# Mutating a nanobody against a YlbF family regulator

A tyrosine in one of the target's helices lay against an isoleucine and a methionine from the starting nanobody's long CDR3 loop. The target was a YlbF family regulator from a Lachnospiraceae bacterium, and the binder was a 125-residue VHH domain.

Target sequence: MSSIQKSTEDLIESVKSGAAYRRYRKCEKALKKYPGLSEKLDKLRGDIYRLYDGSNSEELLENTEELQRMYQEMHKIPEVNAYLEAETELILQVRNIYRRLVGEVGIEPPDM

Starting binder: QVQLVETGGGLVQTGGSLRLSCKASGRTSDISIMGWFRQAPGKERDFVAKIYLKNGSTTYADSVKGRFTISRDNASNMVYLLMNNLKPEDTAVYYCAAIVIAMRGGIPLEFGLYWGQGTQVTVSS

Backbone model:
């Protein structure tokens, strides 16, 4: 096992032992009490993202009122809101680790 | 929490031109798309044109391509619809629409659709 592999495993364990990860897992578990809900949420978020970035957006644009209705219905479920907030915090933690790594190593990715 | 106000509607003869304006106010920083829809009496609301505020990309309904132009002025939070070569079938109430998508970490935390009050366009023969 390389020094980098060992350090990576230690970092992974540190993330998994942190408060953000624990809250994410708690919220994920609460969301899974609703059968099929996570799959519906994933599809909805994917459609909104394609509308946001312009890919395959013509058909989605015509259906935007239905997407908004589905979004509003999802957000009536408190477990959905809690899950999305917890997921965002964990994702931002991981992205911050990545940004610090490339900054300290001296390789800046292209601005994309 | 976005308000949209349309202006520029009116009565015009076939072949004429009008320019519609839509001013956005409120929480405008997360507006991703602005566009125009129209509704003729007894019909459903139809897509006319849209513009992505990020990159300026535009899309038009087939029935208006080559005749209508959507444009924007980000400094004034304005979107315009220039309508040339108007036909009686263009008669409708025209609605400005804004789609708010607030992303954080790739996650859509807000998604909203907002409409203006509408402005009447009447094209006479």
């Amino acid at each position: 096992m390389s020094s980098i592999q060992k350090s990576t495993e230690d970092l992974i364990e540190s993330v998994k032992s942190g408060a953000a990860y624990r809250r994410y897992r708690k919220c994920e578990k609460a969301l899974k009490k609703y059968p099929g809900l996570s799959e519906k949420l994933d599809k909805l978020r994917g459609d909104i993202y394609r509308l946001y970035d312009g890919s395959n957006s013509e058909e989605l644009l015509e259906n935007t009122e239905e997407l908004q209705r589905m979004y509003q219905e999802m957000h009536k479920i408190p477990e959905v809101n809690a899950y999305l907030e917890a997921e965002t915090e964990l994702i931002l933690q991981v992205r911050n680790i990545y940004r610090r790594l490339v900054g300290e190593v001296g390789i800046e990715p292209p601005d994309m | 929490q976005v308000q949209l106000v349309e202006t520029g509607g009116g009565l015009v003869q076939t072949g004429g031109s009008l320019r519609l304006s839509c001013k956005a106010s409120g929480r405008t920083s997360d507006i991703s798309i602005m566009g125009w829809f129209r509704q003729a009496p007894g019909k459903e609301r139809d897509f006319v044109a849209k513009i992505y505020l990020k990159n300026g990309s535009t899309t038009y309904a087939d029935s208006v391509k080559g005749r209508f132009t959507i444009s924007r002025d980000n400094a004034s939070n304005m979107v315009y619809l220039l309508m040339n070569n108007l036909k009686p079938e263009d008669t409708a109430v025209y609605y400005c629409a804004a789609i708010v998508i607030a992303m954080r970490g790739g996650i859509p935390l807000e998604f909203g659709l907002y409409w203006g009050q509408g402005t009447q366009v009447t094209v006479s023969s």

All structures were computed, and the effect of each mutation was inferred from the modelled interface rather than measured. Numbering is sequential along each chain, not an antibody scheme, and mutated positions are always the binder's. Each mutant was built on and compared with the running best, initially the starting binder.

## 1. Positions 59 and 106

This mutant changed T to K at position 59 in CDR2 and G to V at position 106 in CDR3. T59 had no steady contact, and G106 grazed target Y49 and R95. With both in place, binding was expected to stay level with the running best. K59 hydrogen-bonded to the backbone of target N56 and V106 brushed target R45, but binder L113 lost its backbone bond to target Q68. Neither mutation was kept.

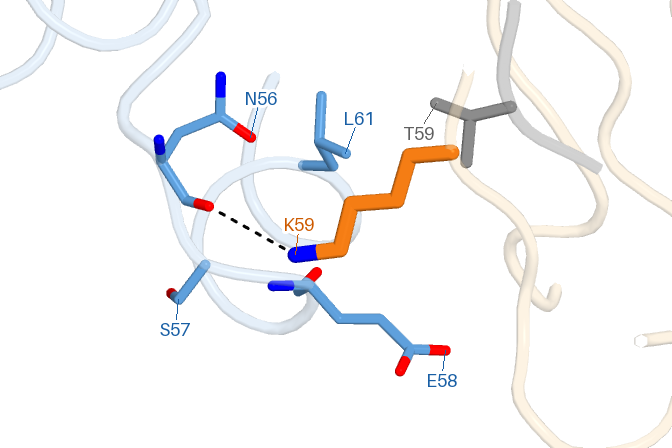
T to K at position 59, with the old side chain gray, the new one orange, and target N56, S57, E58 and L61 blue. Dashes in these pictures mark polar contacts in a single prediction; only those that persist from model to model count as bonds in the text.

## 2. Position 57

S to A at position 57 replaced a CDR2 residue with no steady target contact. In its presence, predicted binding appeared unaffected. Alanine made no steady contact either, suggesting the hydroxyl mattered little. Serine stayed.

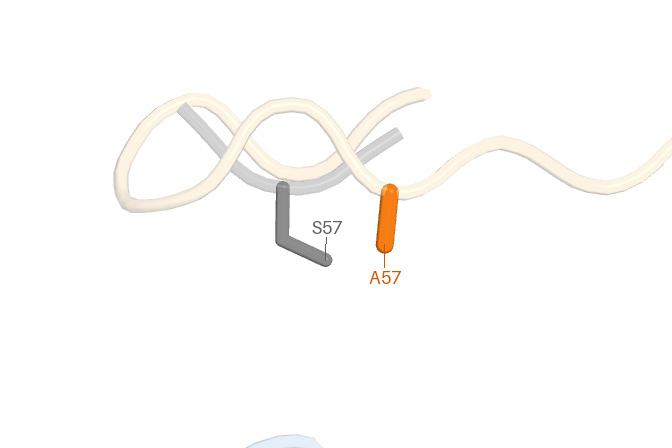
S to A at position 57, with no target residue close enough to draw.

## 3. Position 54

K to R at position 54 altered a CDR2 residue that just reached target Y52. The binder ended up binding about as well as before in the model. Arginine kept the same charge and the same glancing contact, and was not adopted.

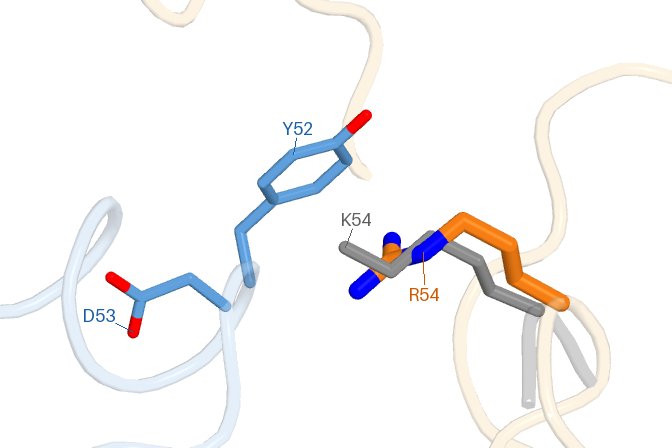
K to R at position 54, near target Y52 and D53.

## 4. Positions 59 and 111

T to A at position 59 came with F to W at position 111. T59 had no regular partner, while F111 in CDR3 nestled among target I48, L51, L67, Q68 and Y71. Once these were considered, binding was expected to decrease. The complex could not be placed with confidence, and the pair was dropped. Tryptophan may have been too bulky for this mostly hydrophobic pocket.

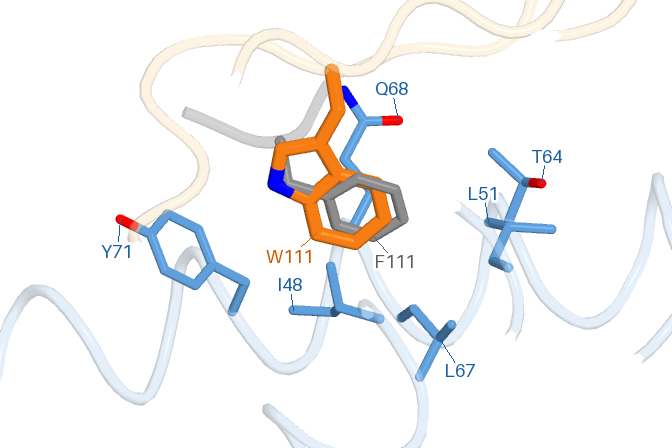
F to W at position 111, among target I48, L51, T64, L67, Q68 and Y71.

## 5. Positions 99 and 105

CDR3 received I to V at position 99 and G to I at position 105. I99 rested on target T64, and G105 skimmed target I91, L92 and R95. With these mutations, modelled binding appeared unchanged. V99 still met T64 and I105 settled against all of glycine's neighbours, but binder L113 lost its backbone bond to target Q68, perhaps offsetting the added packing. Neither was retained.

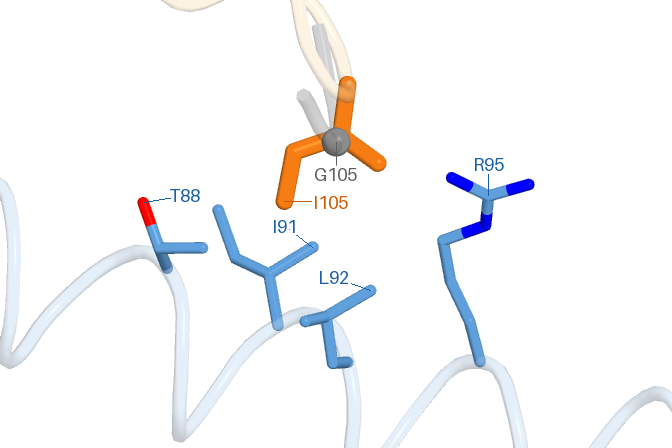
G to I at position 105, beside target T88, I91, L92 and R95.

## 6. Positions 109 and 112

This mutant paired L to Y at position 109 with G to N at position 112, both in CDR3. The L109 backbone hydrogen-bonded to target Y71, and G112 grazed target Q68. The binder ended up with better predicted binding, and this became the running best.

The new residues made the same contacts as the old. Elsewhere, binder F111 took over from L113 in bonding to target Q68 through its backbone, and binder Y52 gained a bond to the backbone of target G54. The loop may have seated better, but neither mutation could be credited alone.

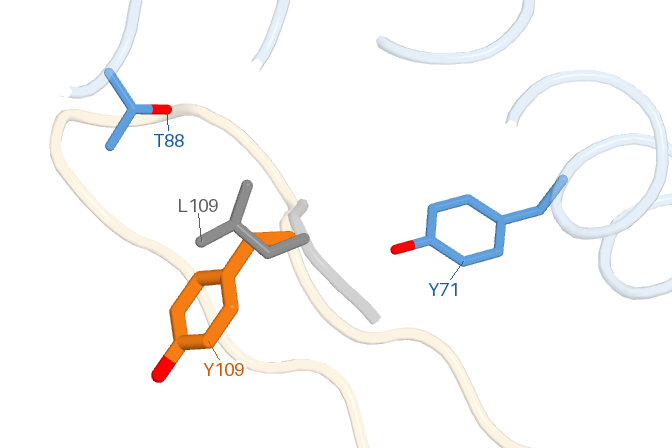
L to Y at position 109, near target Y71 and T88.

## 7. Positions 52 and 111

Y to W at position 52 joined F to Y at position 111. Binder Y52, in CDR2, hydrogen-bonded to target N56 and the backbones of target L51 and G54, while F111 occupied its pocket. For this mutant, binding was expected to fall below the running best. W52 kept only the L51 bond, and Y111 left target L51 while bonding to the backbone of target T64. Lost CDR2 bonds or a hydroxyl in a greasy pocket could have been responsible. Both were discarded.

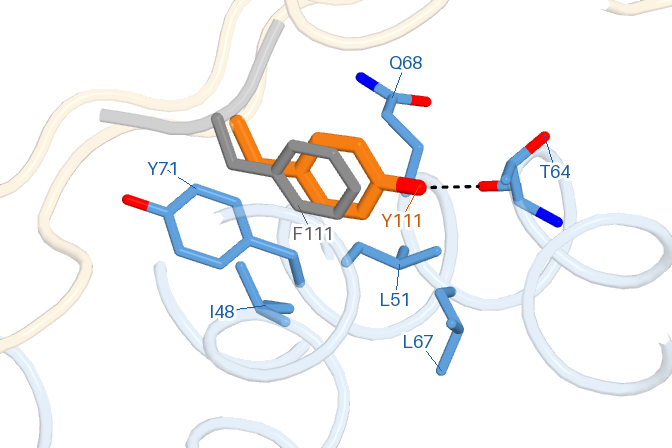
F to Y at position 111, among target I48, L51, T64, L67, Q68 and Y71.

## 8. Position 104

R to F at position 104 replaced a CDR3 arginine lying on target T88 and L92. In its presence, predicted binding appeared enhanced, and the mutation was carried forward. F104 packed against target I91, V94, R95 and Y98, while binder Y109 moved onto target T88, I91 and L92. An aromatic ring probably suited this largely hydrophobic helix face better than a positive charge near target R95.

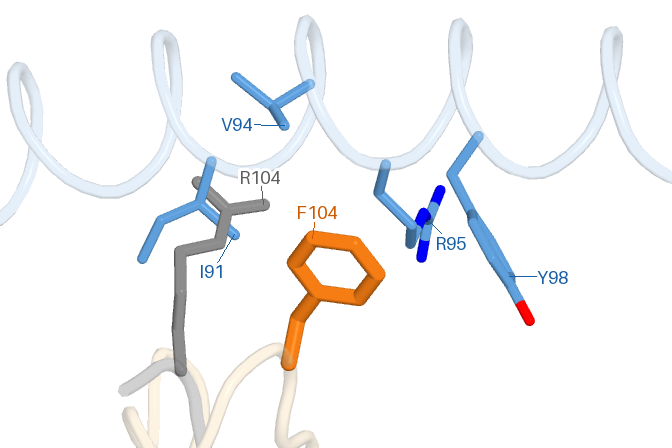
R to F at position 104, by target I91, V94, R95 and Y98, with the old binder overlaid on the new pose.

## 9. Positions 52 and 104

Y to H at position 52 accompanied F to Y at position 104. Binder Y52 bonded to target N56 and the L51 backbone, and F104 covered its new patch. The binder ended up with about the same computed affinity. H52 kept the L51 bond, and Y104 held the patch except for target Y98, so both rings seemed adequate substitutes. The running best stood.

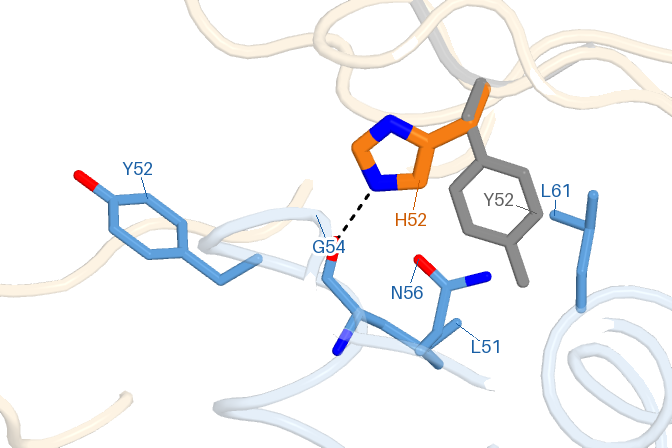
Y to H at position 52, near target L51, Y52, G54, N56 and L61, with the old binder overlaid on the new pose.

## 10. Position 113

L to R at position 113 changed a CDR3 residue packed against target E65 and Q68. With arginine there, binding was expected to stay level. R113 formed a salt bridge with E65 and a hydrogen bond to Q68, but binder R45 lost its own bridge to E65. One ion pair had apparently replaced another, and leucine stayed.

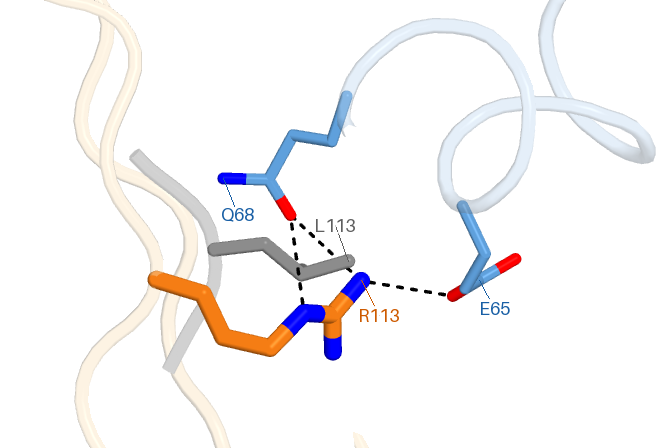
L to R at position 113, beside target E65 and Q68.

## 11. Positions 52 and 106

This mutant made Y to S at position 52 and G to S at position 106. Binder Y52 touched target L51, G54 and N56, and G106 grazed target Y49. In their presence, modelled binding appeared unaffected. S52 had no steady contact, whereas S106 leaned on target Y49. Either the tyrosine was dispensable or other contacts compensated. The pair was not kept.

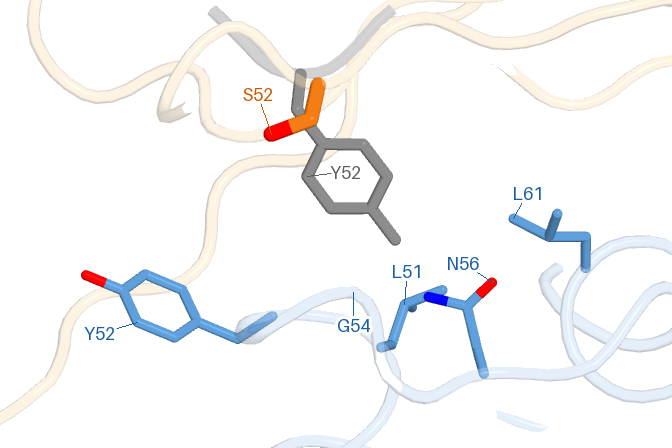
Y to S at position 52, near target L51, Y52, G54, N56 and L61.

## 12. Position 104

F to L at position 104 removed the ring lying on target I91, V94, R95 and Y98. The binder ended up binding about as well as before, by prediction. Leucine held only I91 and V94, so a smaller hydrophobic group seemed sufficient in this background. F104 remained.

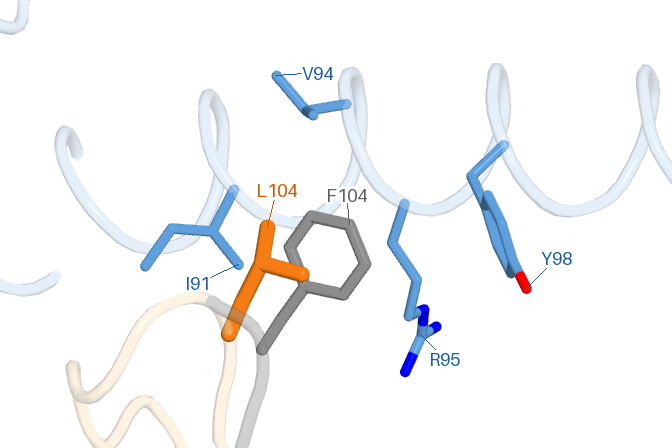
F to L at position 104, against target I91, V94, R95 and Y98.

## 13. Position 59

T to V at position 59 altered a residue now resting on target L61. Once valine was considered, binding was expected to match the running best. It made the same contact with a similar shape, so the hydroxyl was probably unimportant. Threonine stayed.

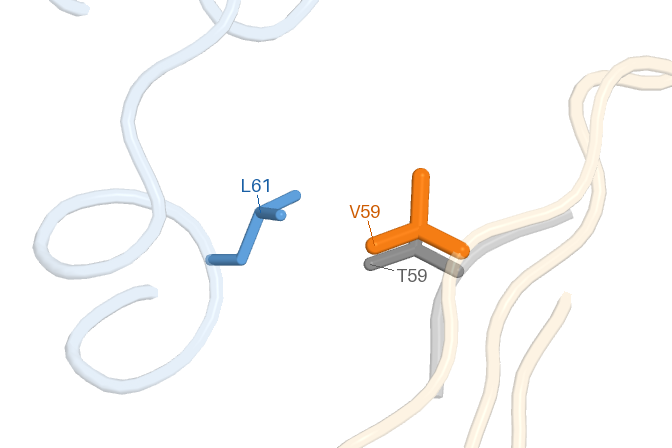
T to V at position 59, beside target L61.

## 14. Positions 52 and 109

Y to H at position 52 was combined with Y to L at position 109, restoring the original leucine. Binder Y52 touched target L51, G54 and N56, while Y109 lay on target T88, I91 and L92 and bonded to target R95. With both mutations, predicted binding appeared enhanced, giving a new running best.

H52 kept the bond to the L51 backbone and packed on target L61, while L109 touched only target L92. Binder I33 reached target L61 and T64, and binder F37 met target E65. Those shifts had also occurred without benefit in mutants 9 and 10, so the contacts did not clearly explain the gain.

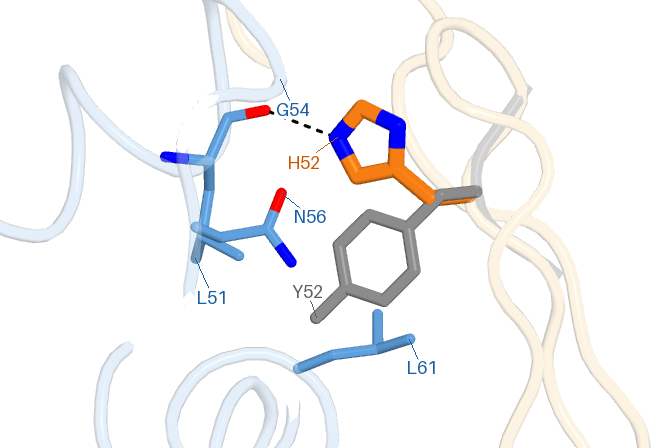
Y to H at position 52, near target L51, G54, N56 and L61, with the old binder overlaid on the new pose.

## 15. Positions 59 and 111

T to D at position 59 came with F to Y at position 111. T59 lay against target L61 and E62, and F111 against target I48, T64, L67, Q68 and Y71. The binder ended up binding worse in the model. D59 put a negative charge beside target E62, and Y111 bonded to the T64 backbone but lost phenylalanine's backbone bonds to target Q68 and Q72. Either change could have hurt, and neither was kept.

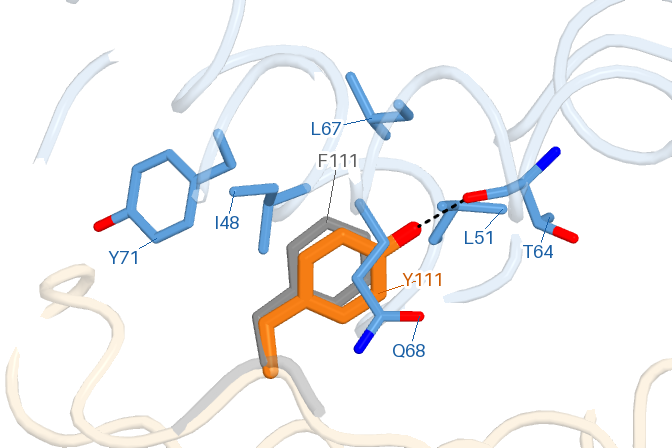
F to Y at position 111, surrounded by target I48, L51, T64, L67, Q68 and Y71.

## 16. Position 32

S to Y at position 32 enlarged a CDR1 residue that skimmed target L51 and Y52. With this mutation, binding was expected to hold steady. Y32 packed on target Y52, but binder K54 lost its bond to that residue's backbone, possibly an even trade. Serine remained.

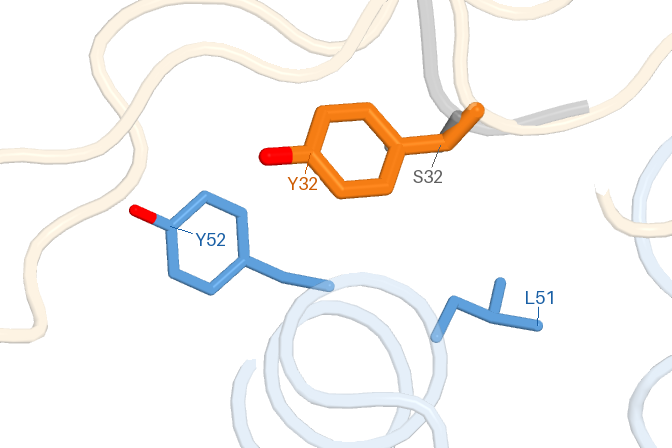
S to Y at position 32, beside target L51 and Y52.

## 17. Positions 52 and 104

This mutant carried H to N at position 52 and F to K at position 104. H52 touched target L51 and L61, and F104 covered target I91, V94, R95 and Y98. In their presence, predicted binding appeared greatly diminished, and both were dropped. N52 kept the L51 backbone bond and added one to target N56, but K104 left the patch for target L92. Lysine was the likelier cause, echoing the earlier arginine, though it was not tested alone.

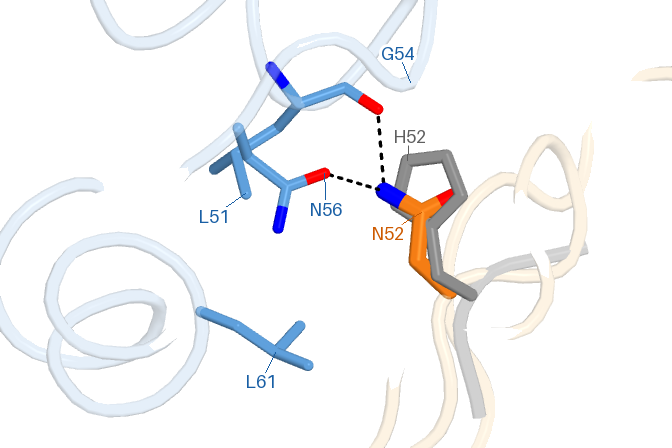
H to N at position 52, near target L51, G54, N56 and L61.

## 18. Positions 111 and 113

F to K at position 111 was paired with L to E at position 113. F111 filled its pocket, while L113 now only brushed target Q68. The binder ended up with far worse predicted binding. K111 merely grazed target Y52 and Q68, and E113 had no steady partner. Emptying the hydrophobic pocket probably cost most, although glutamate may also have been unwelcome near target E65. Both were discarded.

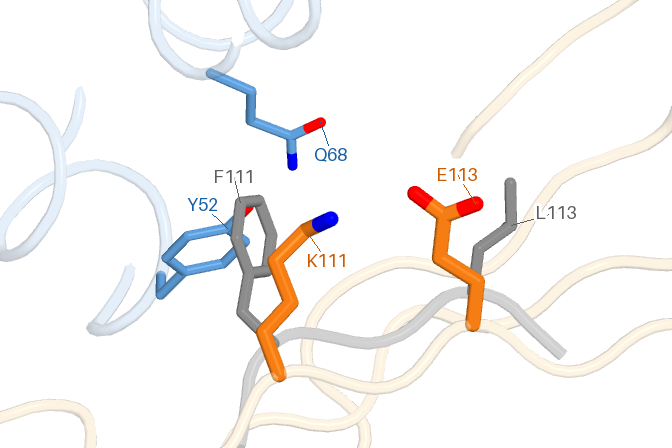
F to K at position 111 and L to E at position 113, with target Y52 and Q68 and the old binder overlaid on the new pose.

## 19. Position 104

F to L at position 104 was tried on the current running best, where the ring still lay on target I91, V94, R95 and Y98. Once leucine was considered, binding was expected to decrease sharply, so F104 stayed. L104 touched target I91, L92 and R95 but missed V94 and Y98.

The same mutation had been neutral in mutant 12, when the binder carried Y52 and Y109. Perhaps Y109 had shared the job of covering this helix, leaving the ring at 104 more important once it was gone.

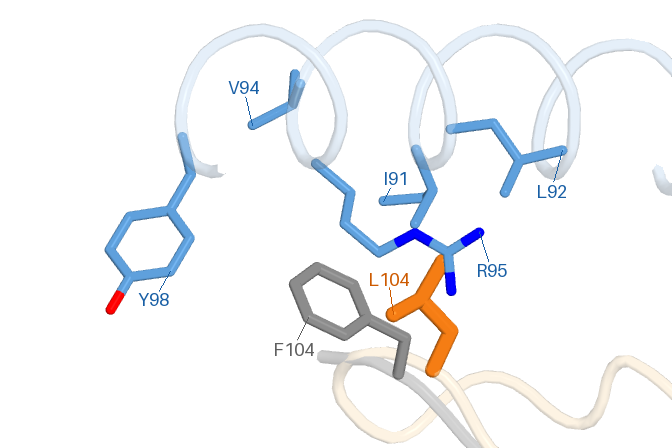
F to L at position 104, by target I91, L92, V94, R95 and Y98.

## What the predictions favor

The overall best was mutant 14, predicted to bind far better than the start, with a confidently modelled interface. It carried Y to H at position 52, R to F at position 104 and G to N at position 112.

Final binder: QVQLVETGGGLVQTGGSLRLSCKASGRTSDISIMGWFRQAPGKERDFVAKIHLKNGSTTYADSVKGRFTISRDNASNMVYLLMNNLKPEDTAVYYCAAIVIAMFGGIPLEFNLYWGQGTQVTVSS

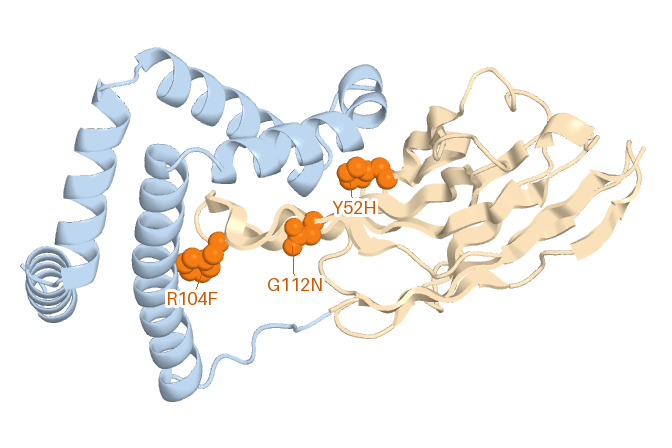
The final complex, with the target pale blue, the binder pale orange and the side chains that differ from the start as orange spheres.

The predictions favored two phenylalanines in CDR3. Binder F104 covered target I91, V94, R95 and Y98, and was the only mutation to improve predicted binding alone. Binder F111 filled the pocket of target I48, T64, L67, Q68 and Y71. Every mutant replacing it fared worse, though each carried a second mutation.

Around these, hydrophobic binder residues I99, I101, M103, I107, P108 and L109 lined the target's helices. In CDR2, H52 bonded to the backbone of target L51 and K50 paired with target E65. Position 52 tolerated some variety, and added contacts at 32, 105 or 113 brought no predicted gain.

The models argued against a positive charge at 104, a larger or more polar residue at 111 and, less certainly, acidic residues near target E62 and E65. Leucine at 104 was tolerated only in the earlier background, so with H52 and L109 in place, they favored keeping the aromatic ring.